Fitting a minibinder to a Streptomyces response regulator

How does a small protein hold on to a site that offers a strand's backbone groups, greasy side chains and acidic residues side by side? Backbone groups need hydrogen-bond partners, nonpolar surfaces need close-fitting cover, and charges are costly to bury. The target here is a response regulator transcription factor from Streptomyces, possibly just one domain of it, and the binder has 68 residues. Every structure and binding effect described is a computer prediction, with nothing measured.

Target sequence: MVSSFGDPEQAADAFREEAPDVILVGTREGLASDAAAAQKLLSVHAAPGAKAILLHPAATSMEVSQVLTGGVHGCIDPAMDEDQIIRAVTTVALGGAVFLPAPTVQPVEVTLAIDGPSPAEARLTERERAVLGKLARGLSNSEIASELFLAEATVKKHLTQAMRKICQPDRLRAGLYAYQHGIFG

Starting binder: SHDFIFIKLDLERREIELSRYTDDGRRTVRVRASARDRSRVEPVRADDESDEFALRIFRALLASLAAR

Predicted structure:
């Protein structure tokens, strides 16, 4: 018995016939699966100018970054106001890129270009990763201590050690590092 | 399974076509209209929330084109 009907190649005949300008793609299967489905349709030459928008609840900045490199032109929470959705459709049809709402864990003013070793190269301990993840969410040392059931002095020690290993000079850059590398707690 | 809404926009002629397809290639919605002749927008009964969403997007896009 065939166990799946979610094959995007079954939609390829419809795509070739319709030759749309914009495709809205949405499921409950996750951003990566939806992006792959959109990319397969976009690779069909029948509509070389077609663009895709993924319909997903609020995405994280890391998830958005991953789909952007997959060639998708937008990601929109379908619960957004219809005026916002149609402006996004029009913008993407004209060659723009749209992400609504803004990614929840990455403010617009935050840059993605933080230098330093990867988490694996830095040899971060599990405790150091946990503390960095809480830092990325904006928690104070006392809040981190409360959530991890540690003394505040112990949290400070873990942060100092983690910051040295990842080569970041202050809390702000350490938090950006954790965000950039998908370290969340 | 994936849900597809295909949209074709002619911004110069102010025309829109919208179709919704299930992942097995079945078309559940097909509507087209010109912003210059909105009197021919046929009511379509949505079978599920996804058809209703597609029709809401179509109506909003059509209204946006009419306002240009």
């Amino acid at each position: 018995m065939v166990s799946s009907f979610g094959d995007p190649e079954q939609a390829a005949d419809a795509f070739r016939e319709e030759a749309p300008d914009v495709i809205l793609v949405g499921t409950r299967e996750g951003l990566a699966s939806d992006a792959a489905a959109a990319q397969k349709l976009l690779s069909v030459h029948a509509a070389p100018g077609a663009k895709a928008i993924l319909l997903h609840p609020a995405a994280t900045s890391m998830e958005v970054s991953q789909v952007l490199t997959g060639g998708v032109h937008g990601c929109i929470d379908p619960a957004m106001d219809e005026d916002q959705i149609i402006r996004a459709v029009t913008t993407v049809a004209l060659g723009g890129a749209v992400f609504l709402p803004a990614p929840t864990v990455q403010p617009v003013e935050v840059t993605l270009a933080i230098d330093g070793p990867s988490p694996a190269e830095a040899r971060l301990t599990e405790r150091e990763r946990a503390v960095l993840g809480k830092l990325a969410r904006g928690l104070s040392n006392s809040e981190i201590a409360s959530e991890l059931f540690l003394a505040e002095a112990t949290v400070k020690k873990h942060l100092t050690q983690a910051m040295r290993k990842i080569c970041q000079p202050d809390r702000l850059r350490a938090g950006l590092y954790a965000y950039q590398h998908g370290i969340f707690g | 399974s994936h849900d597809f809404i295909f949209i074709k926009l002619d911004l110069e002629r102010r025309e829109i076509e919208l179709s919704r397809y299930t992942d097995d290639g079945r078309r559940t919605v097909r509507v087209r209209a010109s912003a210059r002749d909105r009197s021919r927008v046929e009511p379509v009964r949505a079978d599920d929330e996804s058809d209703e969403f597609a029709l809401r997007i179509f109506r909003a896009l059509l209204a946006s084109l009419a306002a240009r």

At the start, the binder's first strand pairs with target residues D21 to G26, while its helix lies against target L55, P78, E82, I85, I86 and V89. Each round edits the template, meaning the best design so far, and is compared with it. Target residues are always labelled as such; all others are the binder's.

Q: What do K8->R and S19->A do in round 1?

A: Predicted affinity increases. On the first strand, K8 only grazes the target, whereas R8 rests against target A19. On the second, A19 packs against target E18, which serine hardly reached. F4, F6 and Y21 also gain contact with target F5. Closer packing may explain the gain, though neither edit is tested alone. Both enter the template.

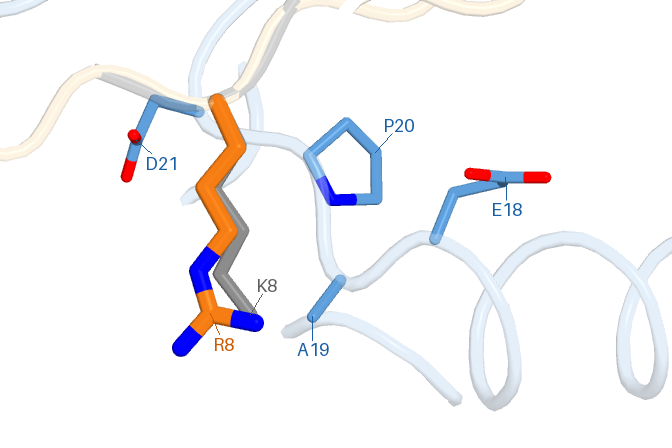
K8->R near target E18 to D21, overlaid on the new pose, with the old side chain gray, the new orange and target residues blue. Only one of the repeated predictions is pictured each time, with dashes for its possible hydrogen bonds; a bond that most other predictions lack is treated as absent in the text.

Q: How do R8->A, F53->I and R68->L fare in round 2?

A: They bring a large predicted loss, and the binder sits differently. A8 meets target F15 and P20 instead of target A19. In the helix, I53 touches target P78 but gives up the ring's contacts with target L55 and I85, a plausible cost. Position 68 has no steady contact either way.

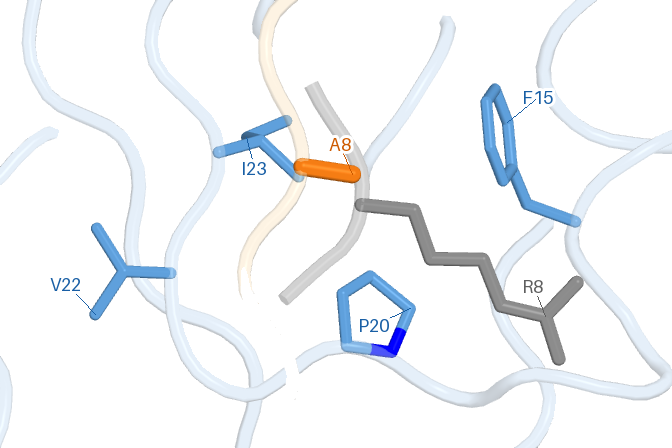
R8->A near target F15, P20, V22 and I23, overlaid on the new pose.

Q: Round 3 tries H2->P, D3->Q and D24->A. What follows?

A: The modelled interface improves. P2 surrenders histidine's hydrogen bonds to target S33 and D34, while Q3 and A24 keep their backbone bonds to target G26 and Q10. F4 gains target A37 and F53 gains target P78, although F4 loses target I23 and D23 loses a backbone bond to target F5. These trades give no clear explanation, but shedding two negative charges may suit an acidic target. All three edits join the template.

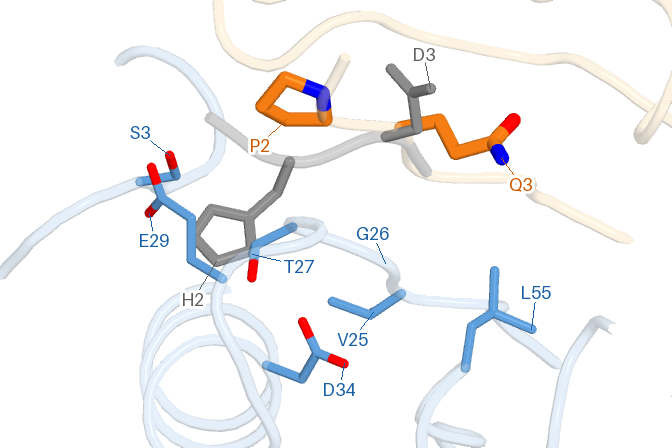
H2->P and D3->Q near target S3, G26, T27 and D34.

Q: What comes of the helix edits F53->S and S64->R in round 4?

A: The variant comes out behind in the prediction. Small, polar S53 loses the ring's packing on target L55, P78 and I85. R64 reaches target I86 and R87, but puts two positive charges close together. Either change could be responsible.

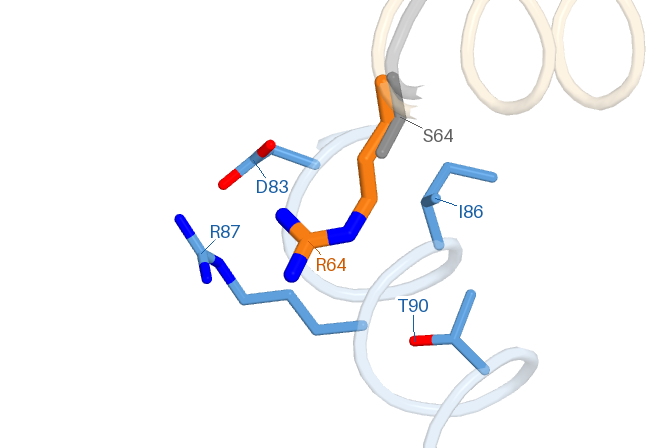
S64->R near target D83, I86, R87 and T90.

Q: And I5->V with V29->E, in round 5?

A: Predicted affinity decreases sharply. V5 keeps isoleucine's backbone pairing and packing with target L24, and position 29, on the third strand, has no steady contact before or after. Binder E17 now lies near target E18, a possible repulsion, but the contacts do not explain so large a drop.

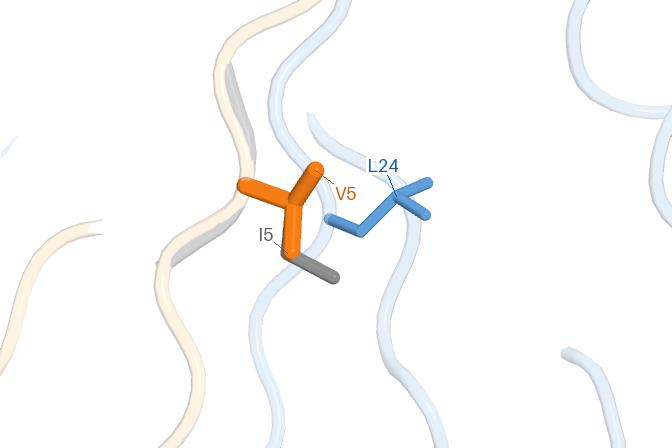
I5->V beside target L24.

Q: Round 6 combines F4->H, L9->E and R27->L. What is the effect?

A: The modelled interface deteriorates badly, leaving no reliable pose. In the template, F4 nestles among target S4, F5, V25, A37 and L41, a mostly nonpolar setting that probably suits histidine less. L9 bonds through its backbone to target D21, where glutamate could be repelled. Leucine cannot replace the salt bridges from loop residue R27 to target E17 and E18.

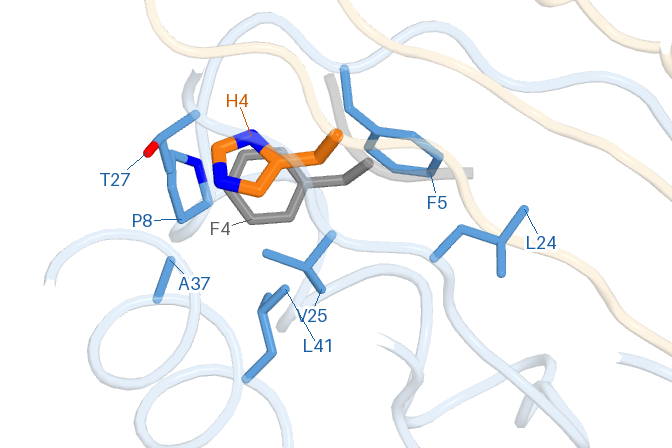
F4->H near target F5, V25, A37 and L41.

Q: Where do I5->V, V41->L and A60->G lead in round 7?

A: To a large predicted loss, with no dependable placement of the binder. In the template, I5 covers target L24, A60 touches target I86, and V41 has no steady contact. Glycine removes a methyl group and tends to loosen helices, which may compound the trimming at position 5.

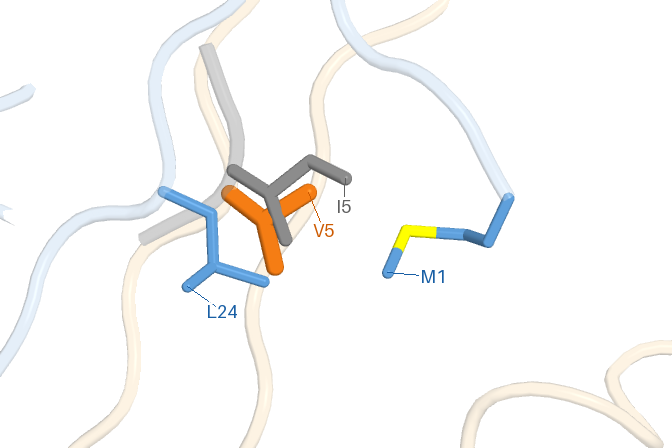
I5->V near target M1 and L24.

Q: What happens with I7->F and L61->V in round 8?

A: The design comes out far behind in the prediction. F7 keeps the strand pairing and the packing on target L24 and V89, and adds target V22. Shorter V61 leaves target I86 and only brushes target T90. L9 gains target A93, but F6, A24 and F53 each lose a contact, so the bulkier ring or the shortened helix residue may disturb the wider fit.

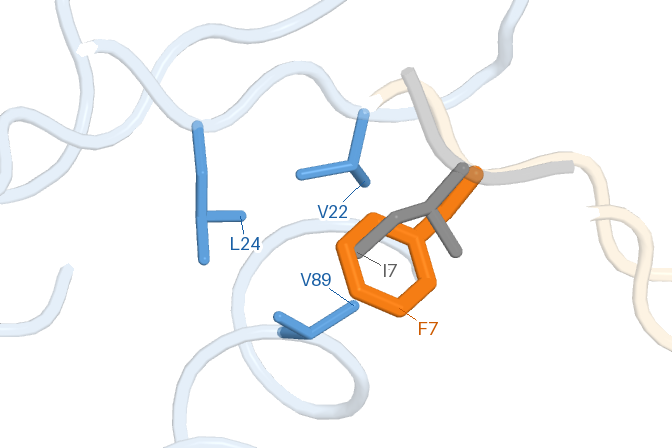
I7->F among target V22, L24 and V89.

Q: Round 9 brings D23->L, R30->K and I57->R. How does it go?

A: Predicted affinity decreases steeply, and no trustworthy pose emerges. Loop residue D23 had a backbone bond with target G6, and R30 formed salt bridges with target E17 and E18. Lysine at least keeps that charge, whereas R57 puts a charge where isoleucine covered nonpolar target I85, making it a likely suspect.

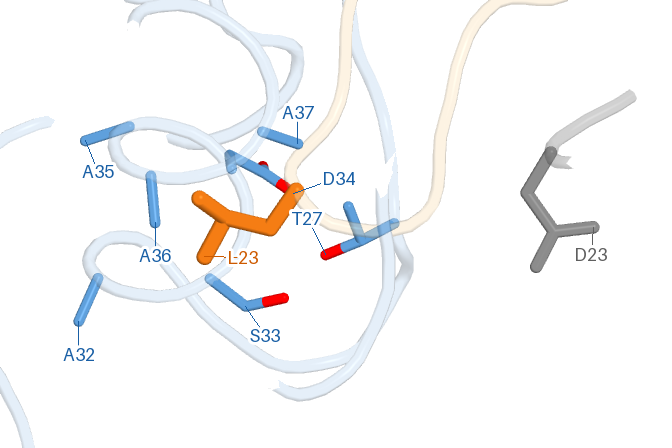
D23->L near target T27 and A32 to A37, overlaid on the template's pose.

Q: What about Q3->M, Y21->R and L61->N in round 10?

A: The predicted loss is large, and the binder's position becomes uncertain. Methionine could in principle keep Q3's backbone bond to target G26. Arginine, however, lacks the ring with which Y21 packs on target F5, A14 and E18 while hydrogen-bonding to the last. Polar asparagine probably replaces leucine poorly against target I86.

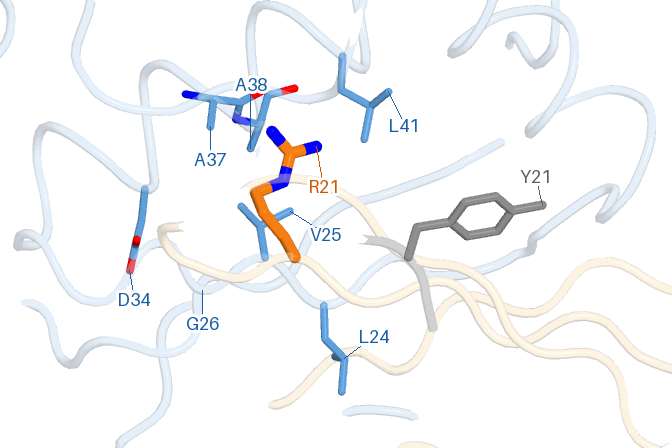
Y21->R near target V25, D34, A37 and L41, overlaid on the template's pose.

Q: How does round 11 turn out, with I7->V, T22->V and F53->R?

A: The modelled interface deteriorates. V7 keeps its backbone bonds but no longer packs on target L24 and V89, and V22 loses a faint touch on target F5. R53 trades nonpolar packing for hydrogen bonds to the backbone of target P78 and M80 and a salt bridge with target E82. The new polar links apparently fail to repay what is lost.

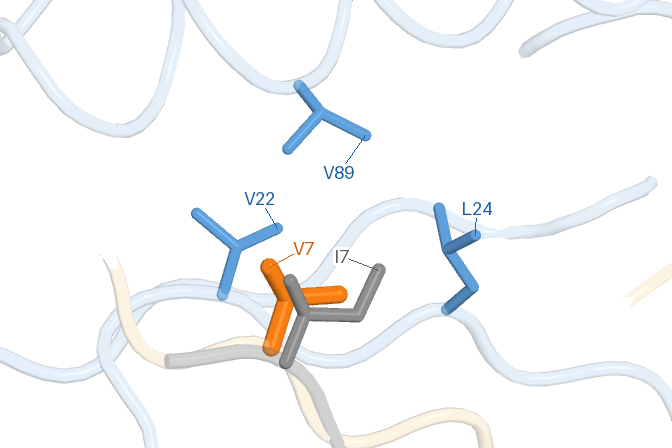
I7->V beside target V22, L24 and V89.

Q: What results from F6->K, L11->V and R68->S in round 12?

A: Predicted affinity decreases greatly, and the pose shifts. F6 was surrounded by target F5, A14, F15, E18, P20, I23 and L41. K6 retains only target P20, adding packing and a hydrogen bond with target H45. Loop residue V11 loses target L94, and S68 loses a marginal contact. Vacating the largely nonpolar pocket seems the likeliest cause.

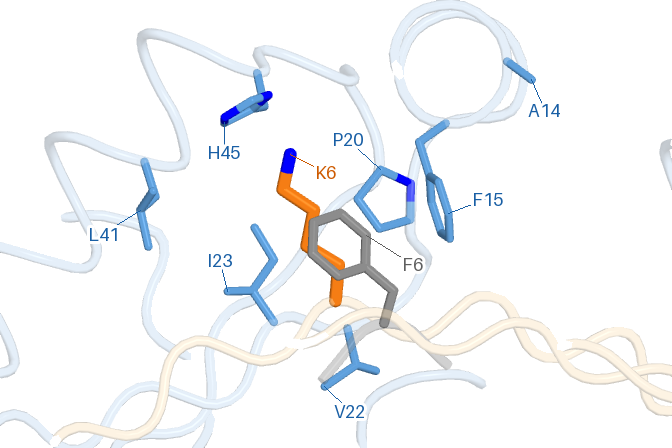
F6->K near target F15, P20, I23, L41 and H45.

Q: Round 13 tests L9->T, R30->M and F53->M. What is the result?

A: This variant falls far behind in the prediction and cannot be placed with confidence. L9's bond to target D21 came from its backbone, so threonine's effect is unclear. Neutral M30 cannot form salt bridges with target E17 and E18, and flexible M53 may cover target L55, P78 and I85 less well than a ring.

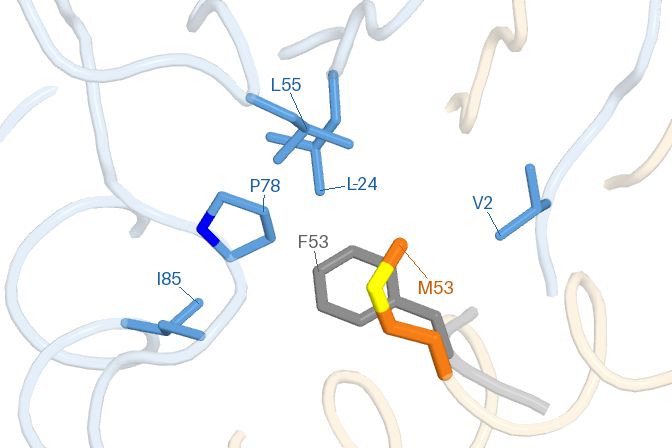
F53->M near target L55, P78 and I85.

Q: What do S1->P, L9->I and R30->E produce in round 14?

A: A predicted loss. P1 gains a backbone bond to target R28, and I9 preserves the one to target D21. E30 loses arginine's salt bridges to target E17 and E18 and makes no steady contact, so the charge reversal probably drives the decline.

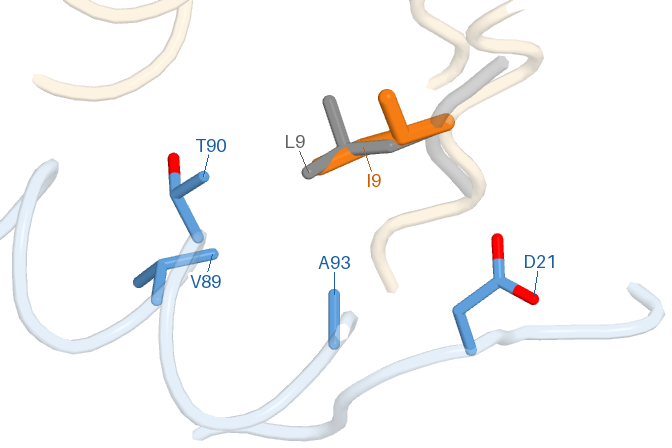
L9->I near target D21, V89, T90 and A93.

Q: In round 15, how do I5->H, R8->K and L61->V perform?

A: The modelled interface deteriorates severely, with no credible pose. Histidine is a more polar partner for target L24, lysine replaces an arginine that bonds to the backbone of target A19, and valine shortens the reach toward target I86. Their separate costs are unknown.

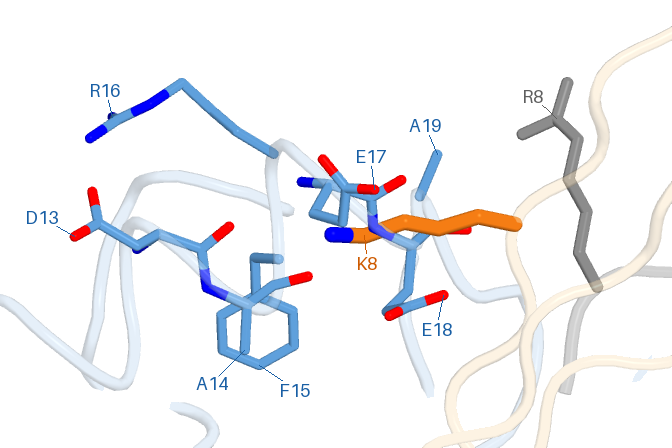
R8->K near target D13 to A19, overlaid on the template's pose.

Q: What do I5->P and R27->F do in round 16?

A: They give a large predicted loss and no settled pose. Proline lacks the backbone NH used in strand pairing, so it probably disrupts I5's link to target L24. Phenylalanine cannot make R27's salt bridges to target E17 and E18.

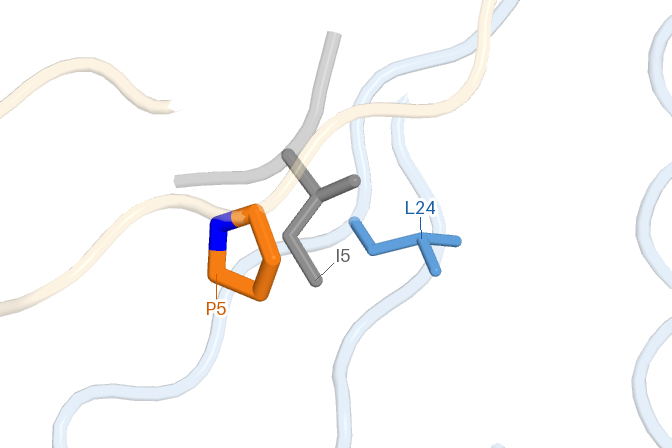
I5->P beside target L24, overlaid on the template's pose.

The best design is the template from round 3, carrying H2->P, D3->Q, K8->R, S19->A and D24->A. It comes out ahead of the start in the prediction, with a confidently modelled interface.

Final binder: SPQFIFIRLDLERREIELARYTDAGRRTVRVRASARDRSRVEPVRADDESDEFALRIFRALLASLAAR

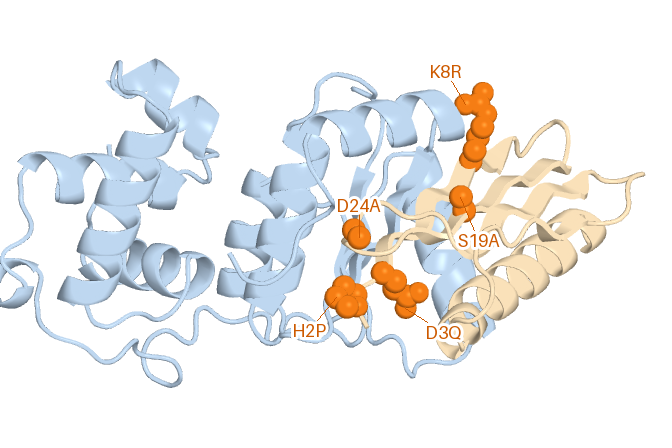
The final complex, with the target pale blue, the binder pale orange and side chains that differ from the start as orange spheres.

What does this target want? Since edits came in groups, preferences at single positions are inferences. The predictions favor an unbroken strand at binder positions 3 to 9, paired with target D21 to G26. Along it they favor phenylalanines at 4 and 6, both touching target F5 and L41, and isoleucines at 5 and 7 against target L24. Around target E17 and E18, they favor arginines at 27 and 30 and tyrosine at 21. On the helix, they favor F53 over target L55, P78 and I85, nonpolar I57, A60 and L61 against target I85 and I86, and the retained R56 beside target E82.

The predictions argue against proline within the pairing strand, polar or resized side chains at the nonpolar contacts, and like charges facing target E17, E18 or R87.